Designing a nanobody against a C-type lectin domain-containing protein

The target, a C-type lectin domain-containing protein from Leptobrachium leishanense: MEHQFIQWFCSTYNSIALHSIKGHIFAYFLLLYWSDLYTLGMLFFPAAPRSSCPPGWFFYKANCYGYFRFRLSWSEAEFECASYGHGAHLASVMDDSEASIIGSHAFAYAATVDIWIGLHDPEQNRRWKWNDGSMFNYRAWENGEPNNQANDEYCGELTIGSRYHKWNDAPCRVQNNFVCKFKP

The starting nanobody, numbered sequentially along its chain: QVQLVESGGGSVQAGGSLRLSCAASGSTSSIVLMGWFRQAPGKEREGVAALHTDNGRTYYANSVKGRFTVSLDNAKNTVYLQMNSLKPEDTALYYCAARGGPVLRPGGLEIEYYWGQGTQVTVSA

The two are predicted to dock like this:
């Protein structure tokens, strides 16, 4: 079973399981054996609310987020996000709470590389922007960043060393994992 | 393997129109997404428009919505970019891009991007 498929499958059904029926004892945890449970889901998940996010994406404060372990350049990752529909882009990060949710989720998936977010300097003039058009007011740069090393760093990434809570500028051609975001 | 060949670039005055074409050849049945990127001198490459080959769903960068239209001719495996109301800011090298379906590699499923060599679009004031 491919790692991405398992991750997608588990994330989808974990969201549903968190809305389990109160006070009823149907041996819920004994039926979480993934193959049997998900084929019988209608019998053990009565009338649960539909997720507003695509399969494998997680929900937080009216947004859907997708973490992807493909290694792509910033431009390829942005294109890939757009290909998933719903107006998706590489994720903007608007405050500490959002940074924490994205960082904790990415770290829990045992990510081993930095992660592209929608942060970039498209005019190469030190005016950083979110590609989804969000206002650039929140700052979470690593200490000493952005340093524009070698005059070649115009894309923003979450750093593994900060457990994905802080940003670094990096060459846009570097191949990283990435996070997509959209508002359903 | 997939090869992408762009055509239709050229020079035009602001307000004018151009139509870009991208013909795909080779293992084209594996292509699930086709689209267009552009890169102006001294700027990063940016996505312009994309189209899903299975259901026809399209996406556009905000800077081109309402002016550009992406379409696909399945019989010719050719994607088009109709560019209307062109502005000097649209001046760039335009690349066709295609994404194949997942391939199994050591370490799991991966995806692969194919790129054309680009066609120049120049919009004069």
């Amino acid at each position: 079973m491919e790692h991405q498929f398992i991750q997608w499958f588990c994330s989808t059904y974990n969201s549903i399981a968190l809305h389990s029926i109160k006070g009823h004892i149907f041996a819920y945890f004994l039926l979480l054996y993934w193959s049997d449970l998900y084929t019988l889901g209608m019998l053990f998940f009565p009338a649960a609310p539909r997720s507003s996010c695509p399969p494998g994406w997680f929900f937080y404060k009216a947004n859907c987020y997708g973490y992807f372990r493909f290694r792509l350049s910033w431009s390829e990752a942005e294109f890939e996000c757009a290909s998933y529909g719903h107006g998706a882009h590489l994720a903007s990060v608007m405050d500490d709470s959002e940074a924490s949710i994205i960082g904790s989720h990415a770290f829990a998936y045992a990510a081993t590389v930095d992660i592209w977010i929608g942060l970039h300097d498209p005019e190469q003039n030190r005016r950083w922007k979110w590609n989804d058009g969000s206002m650039f007011n929140y700052r979470a740069w690593e200490n000493g960043e952005p340093n524009n090393q070698a005059n070649d760093e115009y894309c923003g990434e979450l750093t593994i060393g900060s457990r994905y809570h802080k940003w670094n500028d990096a060459p846009c051609r570097v191949q990283n994992n990435f996070v997509c975001k959209f508002k359903p | 393997q997939v090869q992408l060949v762009e055509s239709g670039g050229g020079s035009v005055q602001a307000g004018g129109s151009l139509r870009l074409s991208c013909a795909a050849s080779g293992s084209t049945s594996s292509i699930v997404l086709m689209g267009w990127f552009r890169q102006a001198p001294g700027k990063e490459r940016e996505g312009v428009a994309a189209l899903h080959t299975d259901n026809g769903r399209t996406y556009y960068a905000n800077s081109v919505k309402g002016r550009f239209t992406v379409s696909l001719d399945n019989a010719k495996n050719t994607v088009y970019l109709q560019m209307n109301s062109l502005k000097p800011e649209d001046t760039a090298l335009y690349y066709c891009a295609a994404r194949g379906g997942p391939v199994l590699r050591p370490g799991g499923l991966e995806i692969e991007y194919y790129w054309g060599q680009g066609t120049q679009v120049t919009v004069s004031a």

All structures and binding effects here are predicted by computer, not measured in a laboratory.

What happens if the binder's CDR3 takes the replacements P102I and I111V? The design comes out ahead in the prediction and becomes the baseline. The starting nanobody has no reliable placement, but now V111 rests against the target's F70 and L72, while I102 grazes its W8 and S11. A small hydrophobic side chain plausibly suits that greasy patch, though either replacement could be responsible.

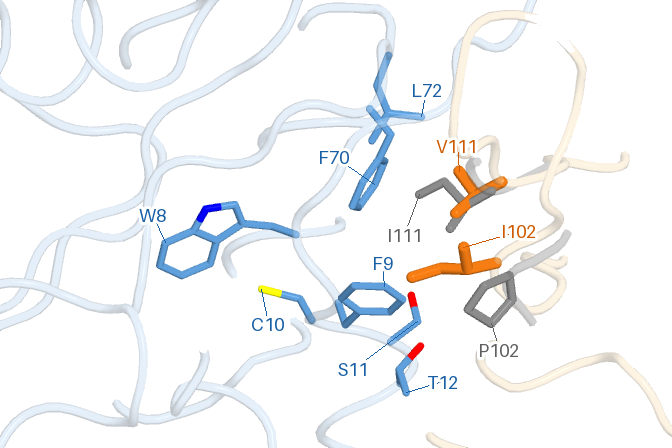
P102I and I111V near the target's W8, S11, F70 and L72, with old side chains gray, new ones orange and target residues blue, as in all the close-ups. Throughout, dashed lines are the polar contacts of just the one model drawn; the text goes by what most predictions agree on, which may be fewer bonds.

How about L109F with Y113V, also in CDR3? The modelled interaction gets much weaker. The binder's L109 only brushed the target's Q4 and F70, but its Y113 lay against L72, E76 and F79 and hydrogen-bonded to E80. Valine lacks tyrosine's reach and hydroxyl, which may explain why the variant has no dependable pose.

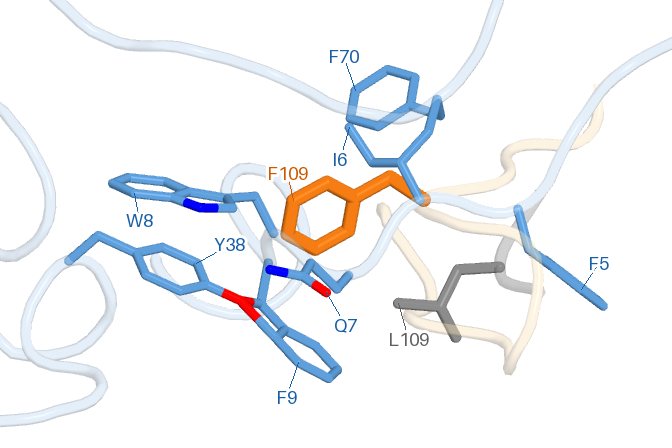
L109F overlaid on the baseline pose, near the target's W8, F9 and F70.

What do D54Y and Y59R do in CDR2? They give what is expected to be a much weaker binder. D54 had no lasting contact, while Y59 leaned on the target's A82. Trading that ring for a flexible charge could be costly, but the variant cannot be placed reliably, so the cause stays open.

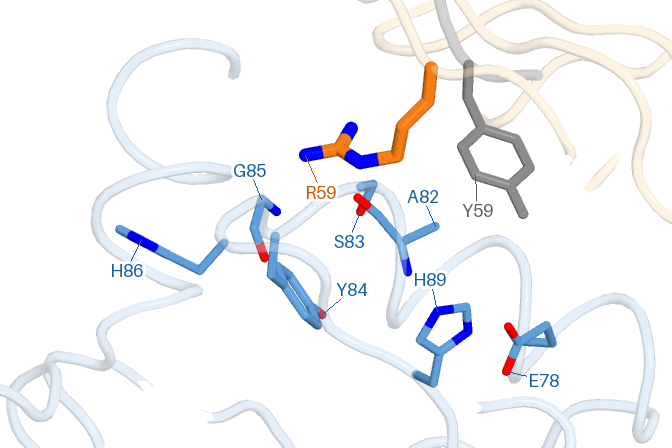
Y59R near the target's A82, S83 and Y84.

And G108R alone, in CDR3? It comes out behind in the prediction. The glycine had no steady contact, and with arginine the pose becomes uncertain. Perhaps the loop needs glycine's flexibility or small size.

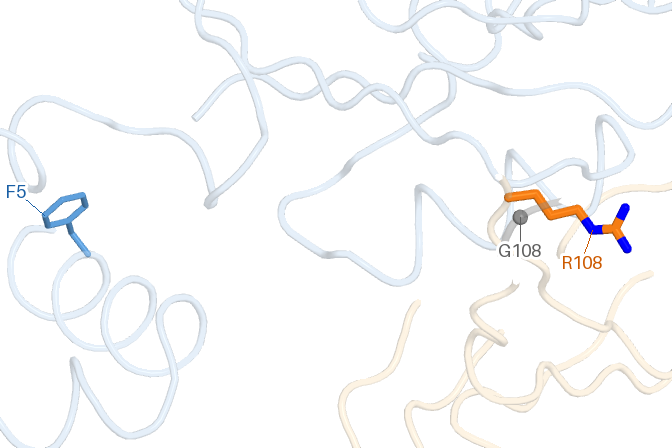
G108R near the target's F5.

What if L109F is paired with E112Q in CDR3? The modelled interaction gets weaker, and no clear pose emerges. L109 touched the target only lightly, and E112 had no stable contact. Both variants with F109 lose ground, which casts suspicion on the bulky ring, but it is never tested alone.

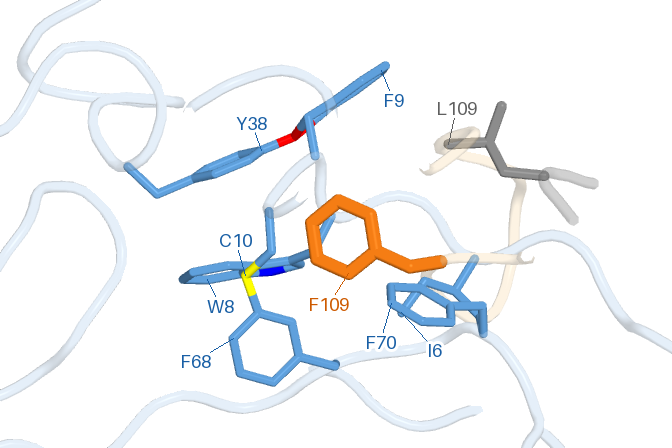
L109F overlaid on the baseline pose, near the target's W8, F68 and F70.

Where does H52W in CDR2 lead? This is expected to be a weaker binder. The histidine hydrogen-bonded to the backbone of the target's S83, whereas the tryptophan variant has no trustworthy placement. The larger ring probably cannot keep that bond's geometry.

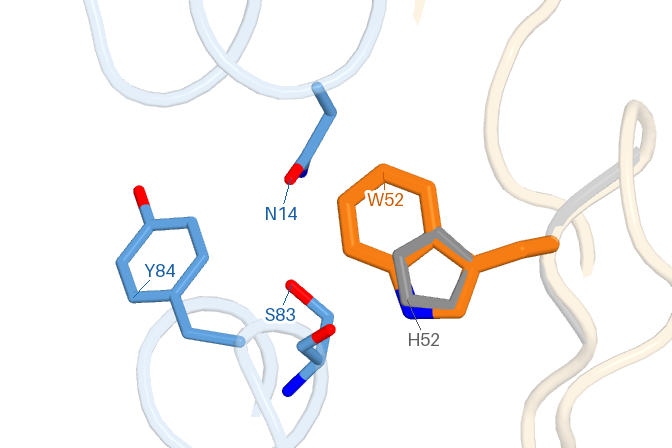
H52W overlaid on the baseline pose, near the target's S83 and Y84.

What about P106A in CDR3? The modelled interaction gets stronger, and A106 joins the baseline. Neither residue holds a steady contact, so contacts do not explain the gain. Removing proline's backbone constraint may let the loop settle better.

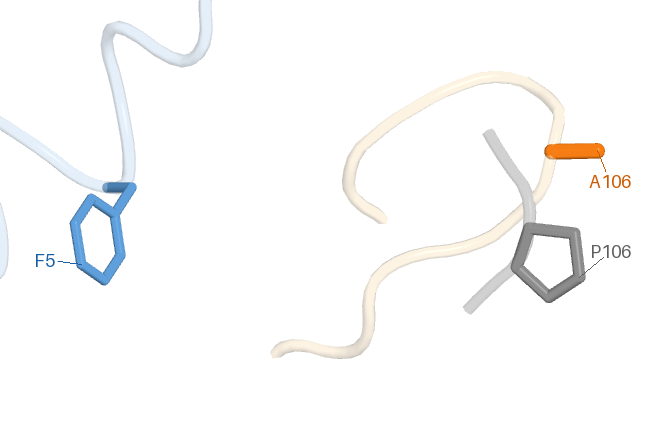
P106A near the target's F5.

How do L33R in CDR1 and G101N in CDR3 fare? This round comes out ahead in the prediction, and both are kept. L33 sat against the target's F79 and S83. Arginine still touches S83 and adds a salt bridge to E80, a natural match of charges, while position 101 has no steady contact before or after. Elsewhere, the binder's R57 gains a hydrogen bond to the S83 backbone, its Y59 reaches F79 and its L109 settles on F70, though its R99 stops packing against E80. The new bridge is a likely contributor, but it is not isolated.

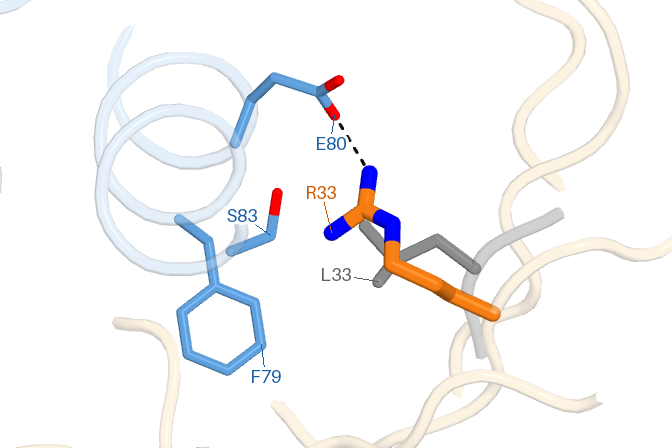
L33R beside the target's F79, E80 and S83.

What follows from D54R in CDR2 with R99Y in CDR3? The design is expected to be a far weaker binder. Position 54 still makes no lasting contact. Tyrosine at 99 touches the target's E80 but cannot replace arginine's salt bridge, a likely cost. The nanobody also shifts: its framework residues F37 and K43 lose the target's S75 and E123, respectively, while its R45 pairs with E76.

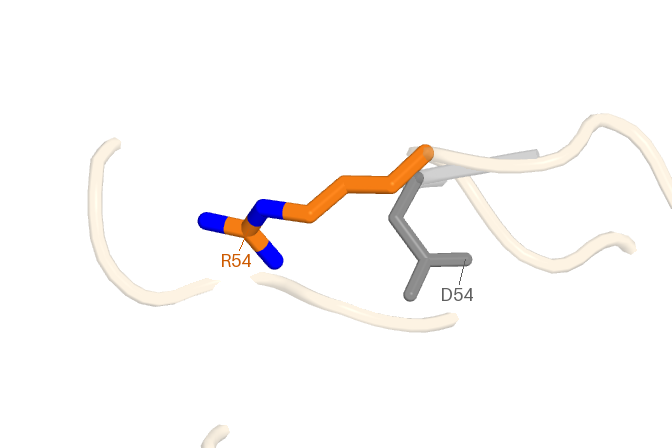
D54R, with the old binder overlaid on the new pose and no target residue close enough to draw.

How does the baseline respond to Y59F and Y113K? The modelled interaction gets much weaker. Phenylalanine keeps tyrosine's contacts with the target's F79, A82 and S83. Lysine at 113 gives up packing on L72 and E76 for a salt bridge to E80, and the pose moves, again breaking those framework contacts. A new salt bridge evidently does not guarantee a predicted gain.

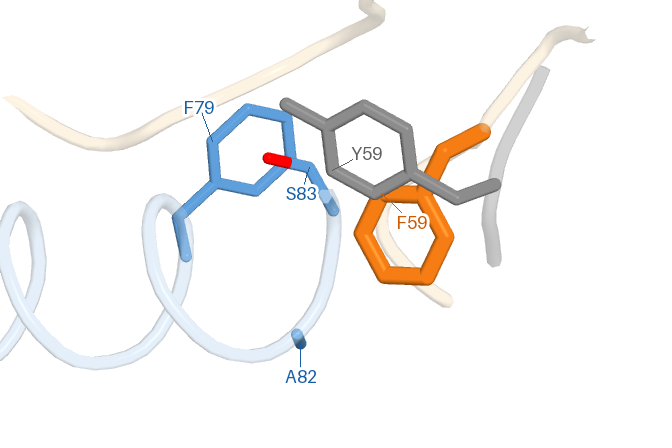
Y59F beside the target's F79, A82 and S83.

What if R33L restores the original leucine, alongside D54S? The pair comes out behind in the prediction. Leucine touches the target's S83 but loses the bridge to E80, and position 54 remains without steady contact. The binder's Y113 picks up F79 and E80, while its R57 loses the S83 backbone. This supports a role for R33, although D54S clouds the comparison.

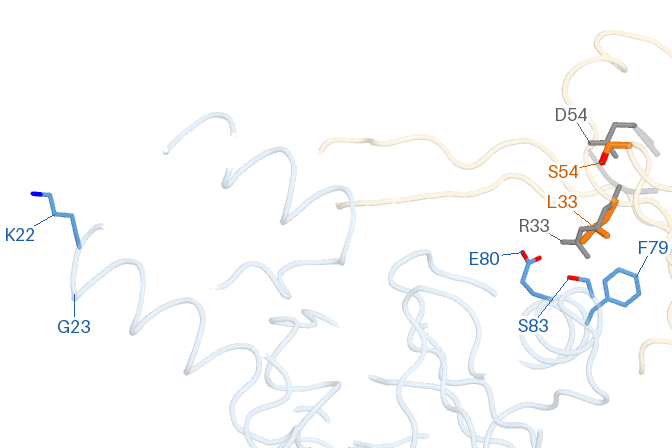
R33L and D54S, with the target's F79, E80 and S83.

And Y59Q with Y113R? The prediction comes out about level, so the baseline stays. Glutamine loses the target's S83 but keeps F79 and A82, adding a hydrogen bond to the F79 backbone. R113 trades L72 and E76 for a bridge to E80, which the binder's R33 loses. As the pose shifts, the F37 and K43 contacts go, but the binder's E44 hydrogen-bonds to the target's S73 and S75. Those bonds may offer compensation that the lysine variant lacked.

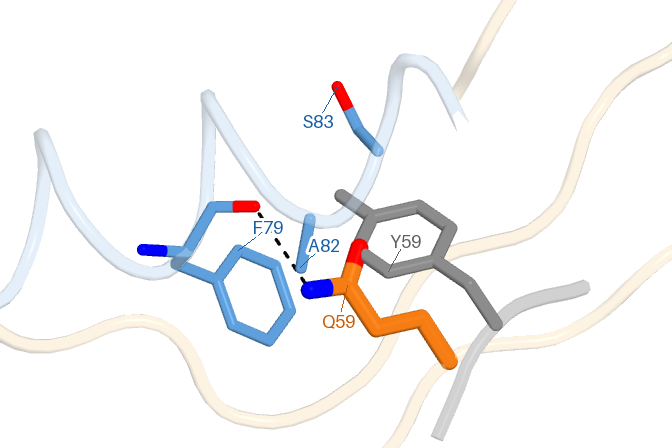
Y59Q beside the target's F79, A82 and S83.

What comes of A50Y in CDR2 with G108V in CDR3? The design falls far behind in the prediction. A50 touched the target's F79; tyrosine also reaches S83 and hydrogen-bonds to E80. Valine, unlike the glycine, meets the target's Y67, R69 and Y109. Yet the pose shifts, and the binder's F37, K43 and R57 lose contacts. The added bulk may push the nanobody out of position.

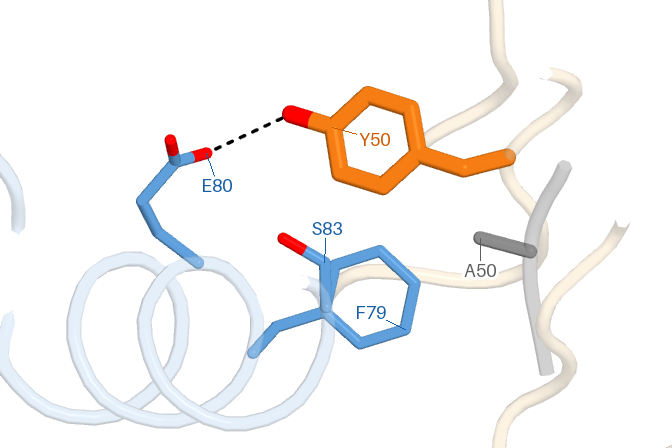
A50Y beside the target's F79, E80 and S83.

What does E112R do in CDR3? It is expected to make a stronger binder, and is carried forward. Neither residue contacts the target steadily, but the binder's H52 now packs against S83 and its R99 against E80. The effect seems indirect, perhaps because reversing the charge suits a surface bearing E76 and E80.

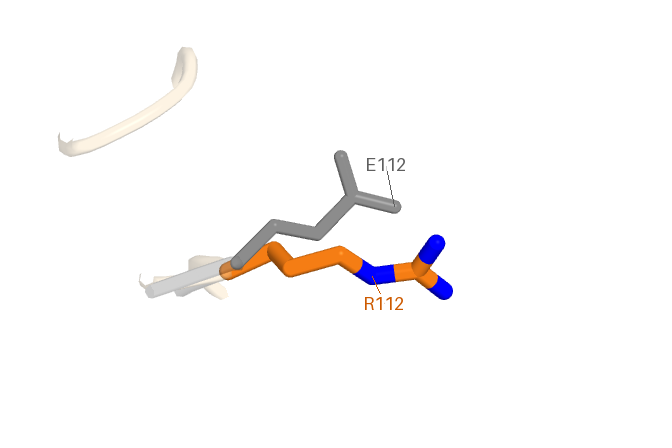
E112R, with no target residue close enough to draw.

How about R99Y with V111L, both in CDR3? The modelled interaction gets far weaker. Tyrosine again touches the target's E80 without a salt bridge. Leucine at 111 keeps F70 but leaves L72 for F68, E80 and F178, and the shifted pose loses the F37 and K43 contacts. Both R99Y variants fare poorly, pointing to the lost charge without isolating it.

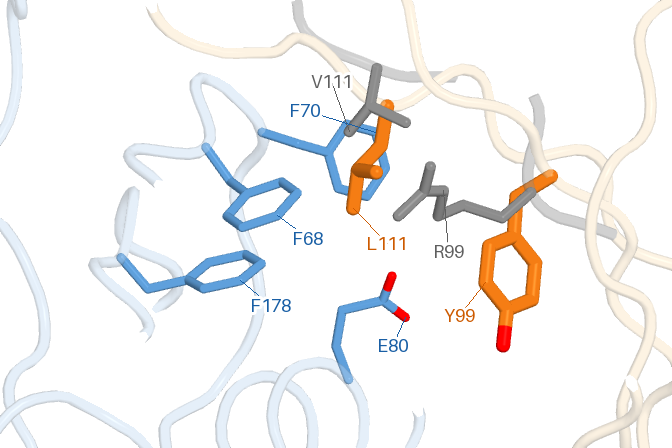
R99Y and V111L near the target's F68, F70, E80 and F178, with the old binder overlaid on the new pose.

The best design overall carries L33R, G101N, P102I, P106A, I111V and E112R. It comes out far ahead of the start in the prediction, with a confidently modelled interface.

Its sequence: QVQLVESGGGSVQAGGSLRLSCAASGSTSSIVRMGWFRQAPGKEREGVAALHTDNGRTYYANSVKGRFTVSLDNAKNTVYLQMNSLKPEDTALYYCAARGNIVLRAGGLEVRYYWGQGTQVTVSA

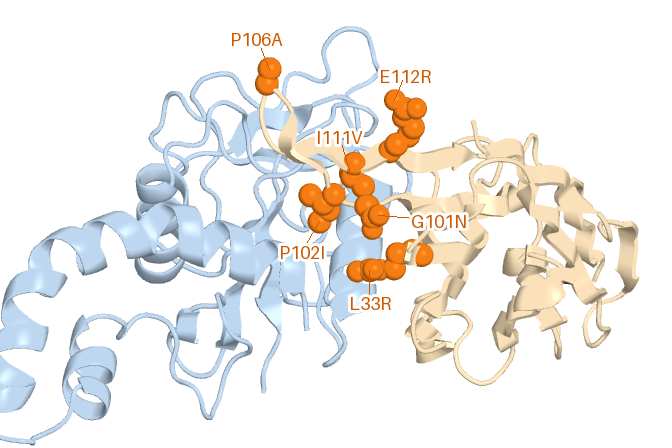
The final complex, with the target pale blue, the binder pale orange and side chains that differ from the start as orange spheres.

So what does this target want? The predictions favor arginines at binder positions 33 and 99, both paired with the target's E80. They favor aliphatic side chains, I102, L109 and V111, on the target's F70 and its surroundings, with the binder's Y113 covering L72 and E76. Along the target's helix from F79 to S83, they favor a small A50, a hydrogen-bonding H52 and the ring of Y59. The framework contributes too: F37 and W115 lie against the target's E76, while G42 and K43 engage its Q124 and E123, respectively.

Away from steady contact, the predictions favor alanine at binder position 106 and arginine at 112. They argue against tryptophan at 52 and arginine at 108 and, less certainly because the replacements came in pairs, against extra bulk at 50, 109 or 111 and losing the charge at 33 or 99. New contacts that displace the nanobody are usually a poor trade in these models.